User: An arginine on one of the target's loops pairs with two of the binder's aspartates at once. The target is glycinamide ribonucleotide synthetase from Evtepia sp., possibly just one domain.

Target: MRFGKGSACCVILASEGYPQHYETGFPITLPDPLPGNVQILVAGARKKDGETVTSGGRVLGVTAVAETLEEAITGAYAAADTVKFQNAYFRRDIGQRALEAKKGV

Starting minibinder: GLTLDFEIFPSDDSDTRYLLAESNNGMIFAELDKDGNDLAMDAIGLEAIKVFKFLDAIVEAGKKALKEADDDDDDDVIRFTATIN

This is the structural model for those sequences.
Amino acid sequence: MRFGKGSACCVILASEGYPQHYETGFPITLPDPLPGNVQILVAGARKKDGETVTSGGRVLGVTAVAETLEEAITGAYAAADTVKFQNAYFRRDIGQRALEAKKGV
Amino acid sequence: GLTLDFEIFPSDDSDTRYLLAESNNGMIFAELDKDGNDLAMDAIGLEAIKVFKFLDAIVEAGKKALKEADDDDDDDVIRFTATIN
């Protein structure tokens, strides 16, 4: 497969309370089908009886590819909203903070 | 391996720091607690997927740098380059 040139954003979904105290074993629901520009990368998840459940603090990376950085960020957060597990946690402002931190550093 | 330029600097919150790790085609931004554990992370750029494979190594590099700088230069930016394999 070939992708057009552009940008990407990967949002890390974590178990709420990581790194200090968090629960695992929650079923994960993924959108089906995934948008063609979205990829899910697994960190702390495992299969249990044919079902995917959380198994660590960092659970998934949700990545979107787009022609511009702004579109990639927007797409990644939108896709992250469609991934469900009970104690899912992620911040929506990390991409914006990365851009602003580059200016201020 | 993946060679990254790291910067670790204070956040607006006195209890956290930001970590910025940059390659030619990608950047990782993380907020770290005082022990160097990542509270939140994003990766941006064309190589965001590639960098995901190295998240643990990136956090560990940051922890080592924080430990080594645990002396009197806590208001400075910590800068270093590391190759992650």
């Amino acid at each position: 497969m070939r992708f057009g040139k552009g940008s990407a954003c990967c949002v890390i979904l974590a178990s709420e309370g990581y790194p200090q105290h968090y629960e695992t074993g929650f079923p994960i629901t993924l959108p089906d089908p995934l948008p063609g520009n979205v990829q899910i990368l697994v960190a702390g998840a495992r299969k249990k009886d044919g079902e995917t459940v959380t198994s660590g603090g960092r659970v998934l990376g949700v990545t979107a590819v787009a022609e511009t950085l702004e579109e990639a960020i927007t797409g990644a957060y939108a896709a992250a909203d469609t991934v469900k597990f009970q104690n899912a946690y992620f911040r929506r402002d990390i991409g914006q903070r990365a851009l602003e931190a580059k200016k201020g550093v | 391996g993946l060679t990254l330029d790291f910067e670790i600097f204070p956040s607006d919150d006195s209890d956290t720091r930001y970590l910025l790790a940059e390659s030619n085609n990608g950047m990782i931004f993380a907020e770290l607690d005082k022990d160097g554990n990542d509270l939140a992370m994003d990766a941006i750029g064309l190589e965001a997927i590639k960098v995901f494979k190295f998240l643990d190594a990136i956090v560990e590099a940051g922890k080592k740098a924080l430990k080594e700088a645990d002396d009197d230069d806590d208001d400075d930016v910590i800068r270093f380059t590391a190759t992650i394999n």

How do they fit together?

Expert: That is target Arg58, met by binder Asp38 and Asp56. Nearby, the binder's fourth strand forms backbone hydrogen bonds with target Ala8, Cys10 and Ile12, and its helix lies alongside. All structures and outcomes here are model predictions, so experiments might show something different. Each design mutates the template, the best binder so far.

User: What does L55I do? Leu55, in the helix, rests against target Ile12.

Expert: It is predicted to stabilize the complex, and this design becomes the template. Ile55 lies against target Arg58, while binder Val51 gains contact with target Cys10. The branched side chain may seat the helix more snugly.

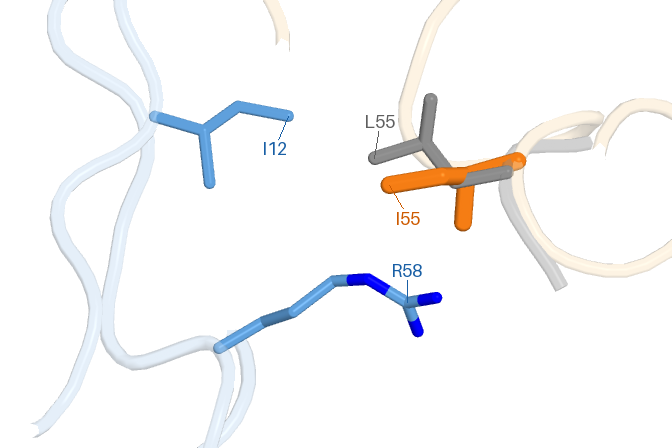
L55I near target Ile12 and Arg58, with the old side chain gray, the new one orange and target residues blue. The close-ups each come from a single predicted structure, whose polar contacts are dashed; the text follows the consensus of the predictions, so the two can differ.

User: And F9I with A40Y? Phe9 covers target Ala98, Ala101 and Lys102, while Ala40 touches target Arg91.

Expert: The pair is predicted to destabilize the complex, so neither stays. Ile9 loses target Ala98, while Tyr40 reaches target Tyr89, Arg91 and Ile94. Lost coverage or crowding could be responsible, but the mutations cannot be judged separately.

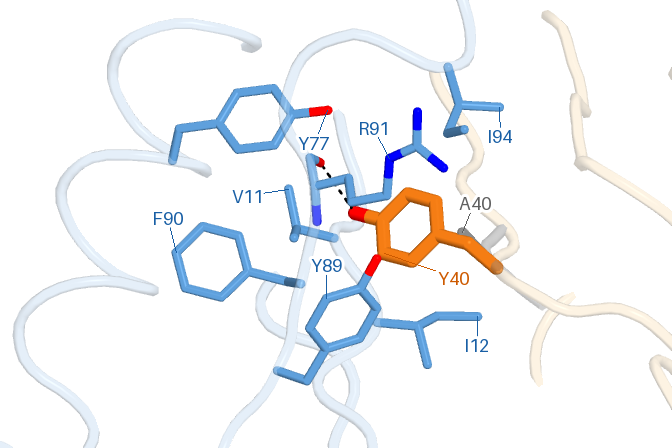
A40Y with target Tyr89, Arg91 and Ile94.

User: Asp42, on the fourth strand, hydrogen-bonds to target Tyr77 and touches target Ile94. What about D42H?

Expert: Destabilization is predicted, and the template stands. His42 keeps both contacts and adds target Val11, so the contacts offer no clear explanation.

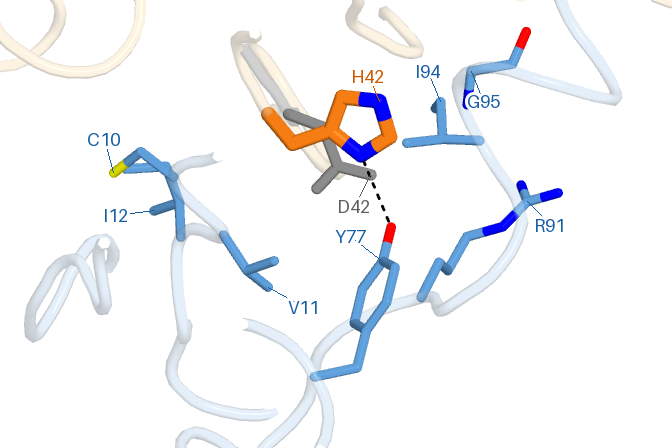
D42H with target Val11, Tyr77 and Ile94.

User: How does D38N fare, in the loop where Asp38 forms its salt bridge with target Arg58?

Expert: It is predicted to destabilize the complex greatly and is dropped. Asn38 only grazes target Tyr18, Pro19 and Arg58. Losing the charge probably contributes, since a neutral amide cannot form a salt bridge.

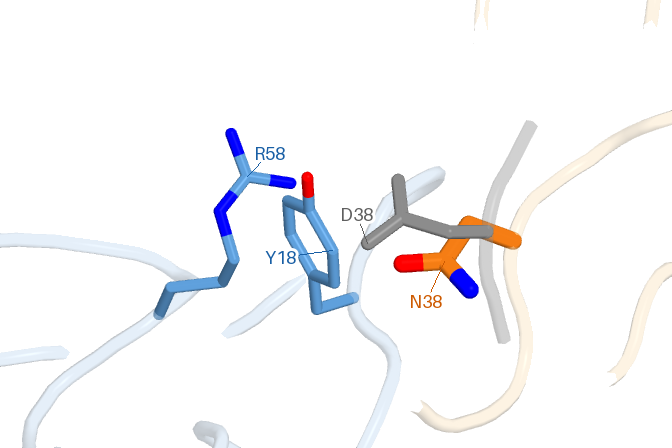
D38N with target Tyr18 and Arg58.

User: What about F9Y with F29A? Phe9 lies on the helix carrying target Ala101, and Phe29, on the third strand, touches target Gly95 and Leu99.

Expert: Predicted stability is about the same, so the template remains. Tyr9 shifts to target Val105, and Ala29 touches target Ile94. Both sites may be tolerant, or the effects may cancel.

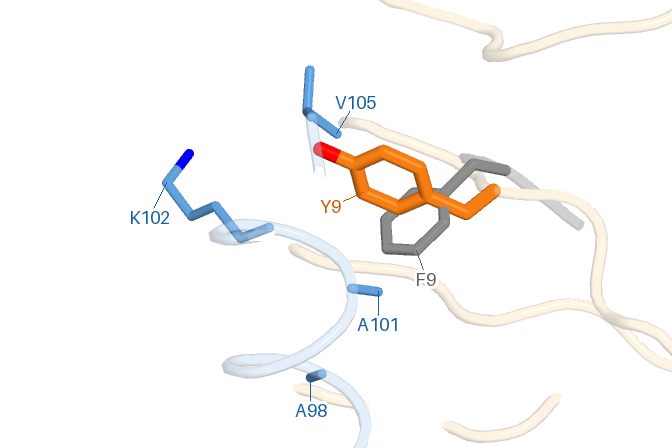
F9Y with target Ala98, Ala101, Lys102 and Val105.

User: Does D38E differ from D38N? Again it replaces the aspartate paired with target Arg58.

Expert: It too is predicted to destabilize the complex greatly, and Asp38 stays. Glu38 still forms the salt bridge, so charge alone is insufficient. Together, the two mutations suggest that this loop needs both aspartate's charge and its short reach.

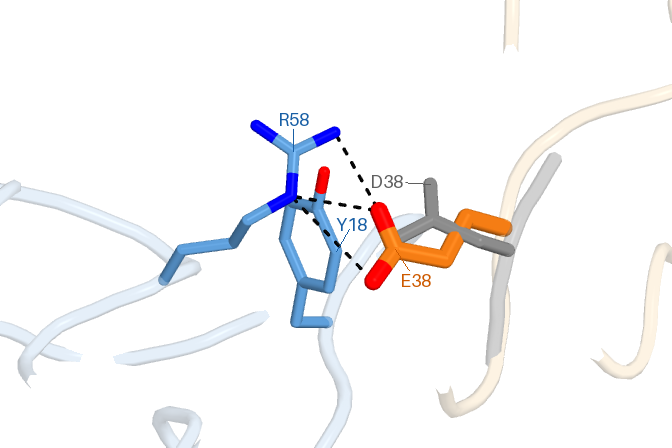
D38E with target Tyr18 and Arg58.

User: Leu20, on the second strand, touches target Lys102. What happens with L20V?

Expert: The mutation is predicted to leave stability essentially unchanged and is not adopted. Val20 merely brushes target Ala98, suggesting that the leucine's contact adds little.

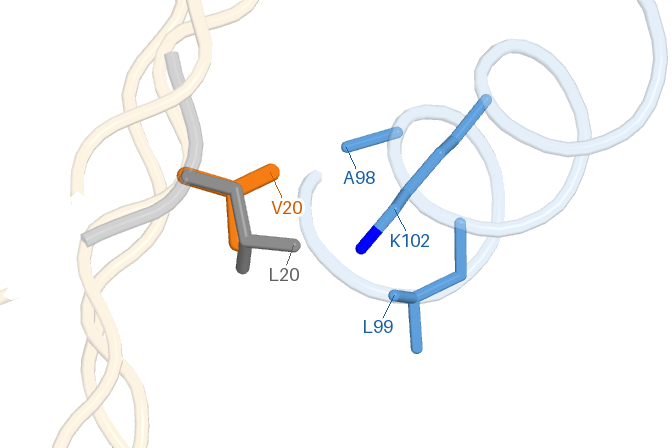
L20V with target Ala98, Leu99 and Lys102.

User: And F29Y, adding a hydroxyl to the ring beside target Gly95 and Leu99?

Expert: The prediction is a destabilized complex, so it is set aside. Tyr29 keeps both contacts and adds target Ile94. Binder Asp12 loses a salt bridge to target Arg97, but that also happens harmlessly with F9Y and F29A, leaving the cause unclear.

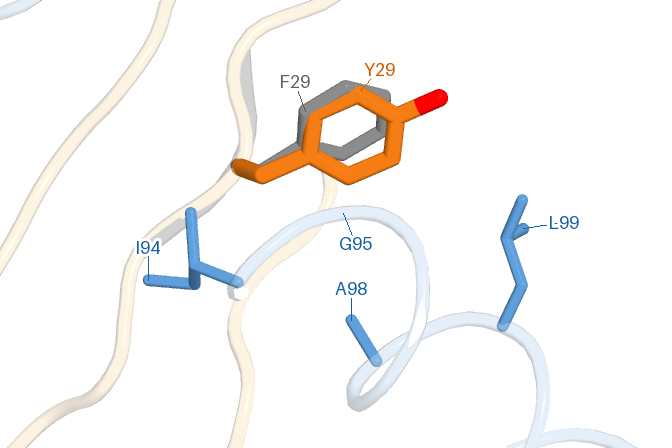
F29Y with target Ile94, Gly95 and Leu99.

User: Ala43 hydrogen-bonds through its backbone to target Cys10. How does A43Q do?

Expert: Glutamine is predicted to destabilize the complex, and alanine stays. The backbone bond survives, but binder Ala48 loses target Ala8, Cys9 and Cys10. The longer side chain may nudge the binder's helix off that strand.

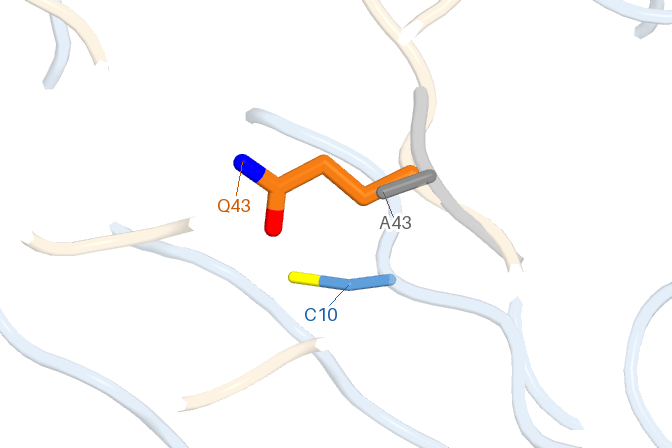
A43Q with target Cys10.

User: What of F52H? Phe52 extends from the helix onto target Ile12, Ala43, Leu60 and Gly61.

Expert: This design is predicted to destabilize the complex and is discarded. His52 is left against only target Leu41. A smaller, more polar ring probably covers this hydrophobic patch less well.

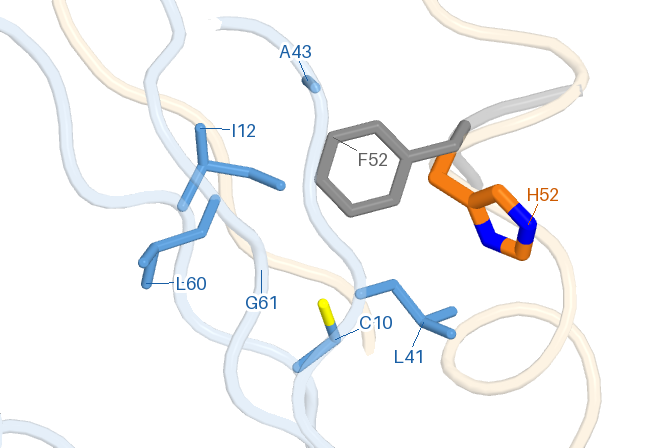
F52H with target Ile12, Leu41, Ala43, Leu60 and Gly61.

User: Suppose F29E and D42H come together. Phe29 touches target Gly95 and Leu99, while Asp42 contacts target Tyr77 and Ile94.

Expert: Together they are predicted to stabilize the complex, and both enter the template. Glu29 only skims target Ile94 and Gly95, while His42 keeps the Tyr77 hydrogen bond and meets target Cys9. Elsewhere, binder Asp38 regains a hydrogen bond to target Tyr18, and binder Pro10 reaches target Val105. Since D42H alone is unfavorable, its effect seems to depend on position 29, perhaps because removing that ring makes room. F29E is untested alone.

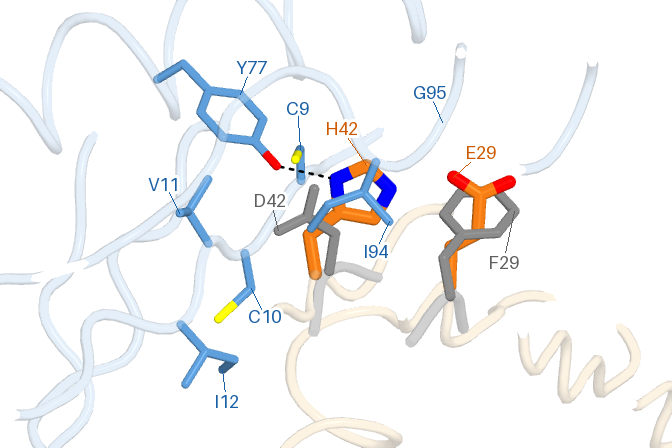
D42H and F29E with target Cys9, Tyr77, Ile94 and Gly95.

User: How about T16E with L39K? Thr16, in a loop, has no lasting target contact, and Leu39 just grazes target Pro19 and Tyr89.

Expert: They are predicted to destabilize the complex, so neither is kept. Glu16 forms a salt bridge with target Arg91, and Lys39 brushes target Tyr89. Meanwhile, binder Asp13 loses its bridge to target Arg97, and binder Phe9 and Pro10 lose contacts. Those losses may outweigh the gain.

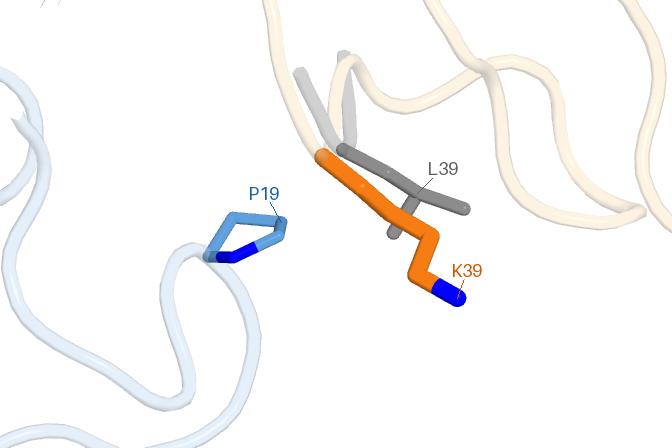
L39K with target Pro19.

User: Ile44 ends the fourth strand, against target Cys9, Leu69 and Ile73. What does I44A do?

Expert: A destabilized complex is predicted, and Ile44 stays. Ala44 hardly reaches target Ala8, Cys9 and Leu69, probably leaving a hydrophobic hollow unfilled.

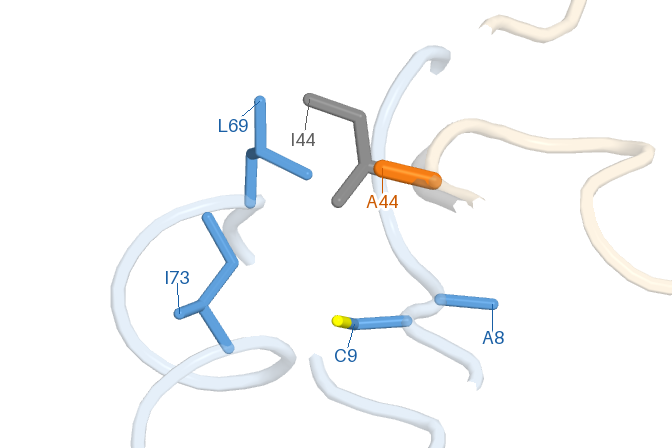
I44A with target Ala8, Cys9, Leu69 and Ile73.

User: And V77A, in a loop where Val77 touches target Val105?

Expert: It is predicted to destabilize the complex and is not retained. Ala77 has no lasting target contact, and binder Pro10 also loses Val105. The valine may hold a small hydrophobic cluster together.

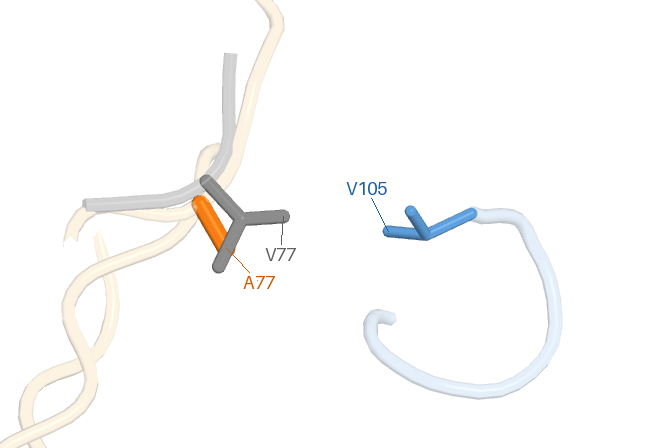
V77A with target Val105.

User: What about H42M with I49V? His42 contacts target Cys9 and Tyr77, while Ile49, in the helix, rests on target Leu41 and Thr63.

Expert: The combination is predicted to destabilize the complex, leaving the template as it is. Met42 lies against target Ile94 and Gly95 without the Tyr77 hydrogen bond, and Val49 only skims target Ala8 and Leu41. Either the lost bond or the looser packing could account for it.

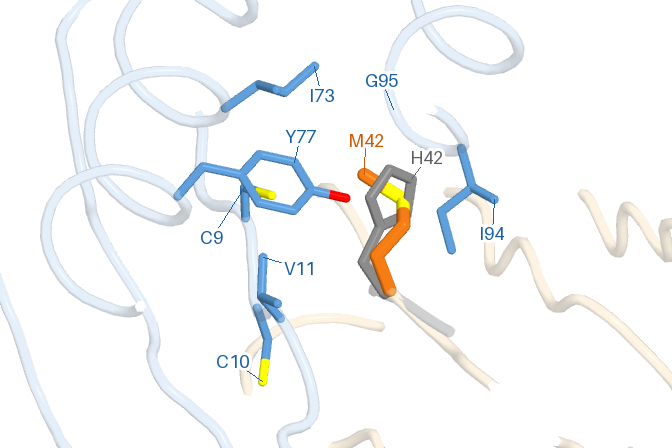
H42M with target Cys9, Tyr77, Ile94 and Gly95.

User: Asp70, in the helix, has no lasting target contact. Does D70E matter?

Expert: No appreciable change in stability is predicted, so Asp70 stays. Glu70 also makes no steady contact and keeps the same charge, which likely explains the tie.

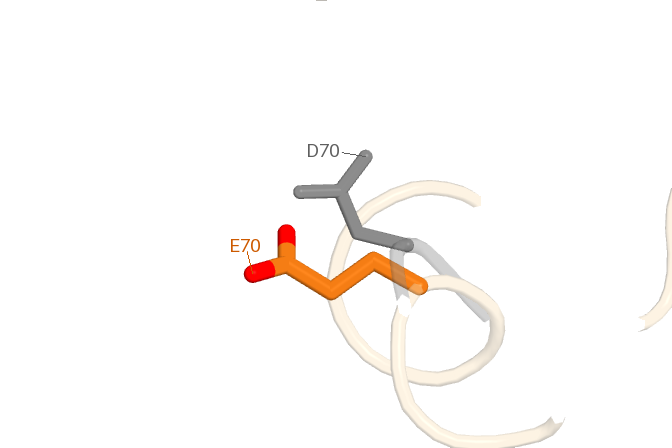
D70E, with no target residue close enough to draw.

User: Which design is best overall?

Expert: The one carrying L55I, F29E and D42H, which is predicted to form a far more stable complex than the start, with a confidently modelled interface.

Final minibinder: GLTLDFEIFPSDDSDTRYLLAESNNGMIEAELDKDGNDLAMHAIGLEAIKVFKFIDAIVEAGKKALKEADDDDDDDVIRFTATIN

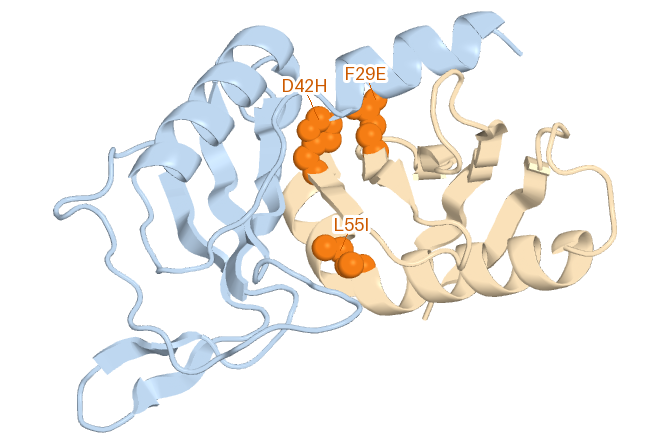
The final complex, with the target pale blue, the binder pale orange and side chains that differ from the start as orange spheres.

User: So what does this target want from a binder?

Expert: The predictions favor a strand paired along target Ala8 to Ile12, preceded by binder Asp38 facing target Arg58. They also favor ample hydrophobic side chains: binder Ile44 against target Leu69 and Ile73, Phe52 and Ile55 around target Ile12, and Val77 against target Val105. Binder position 43 prefers small alanine to glutamine. At binder position 42, the favored designs hydrogen-bond to target Tyr77, though histidine helps only alongside Glu29.

The predictions argue most strongly against altering binder Asp38, even conservatively. They also disfavor shrinking binder Ile44 or Val77, making position 52 polar, or placing tyrosine at 29.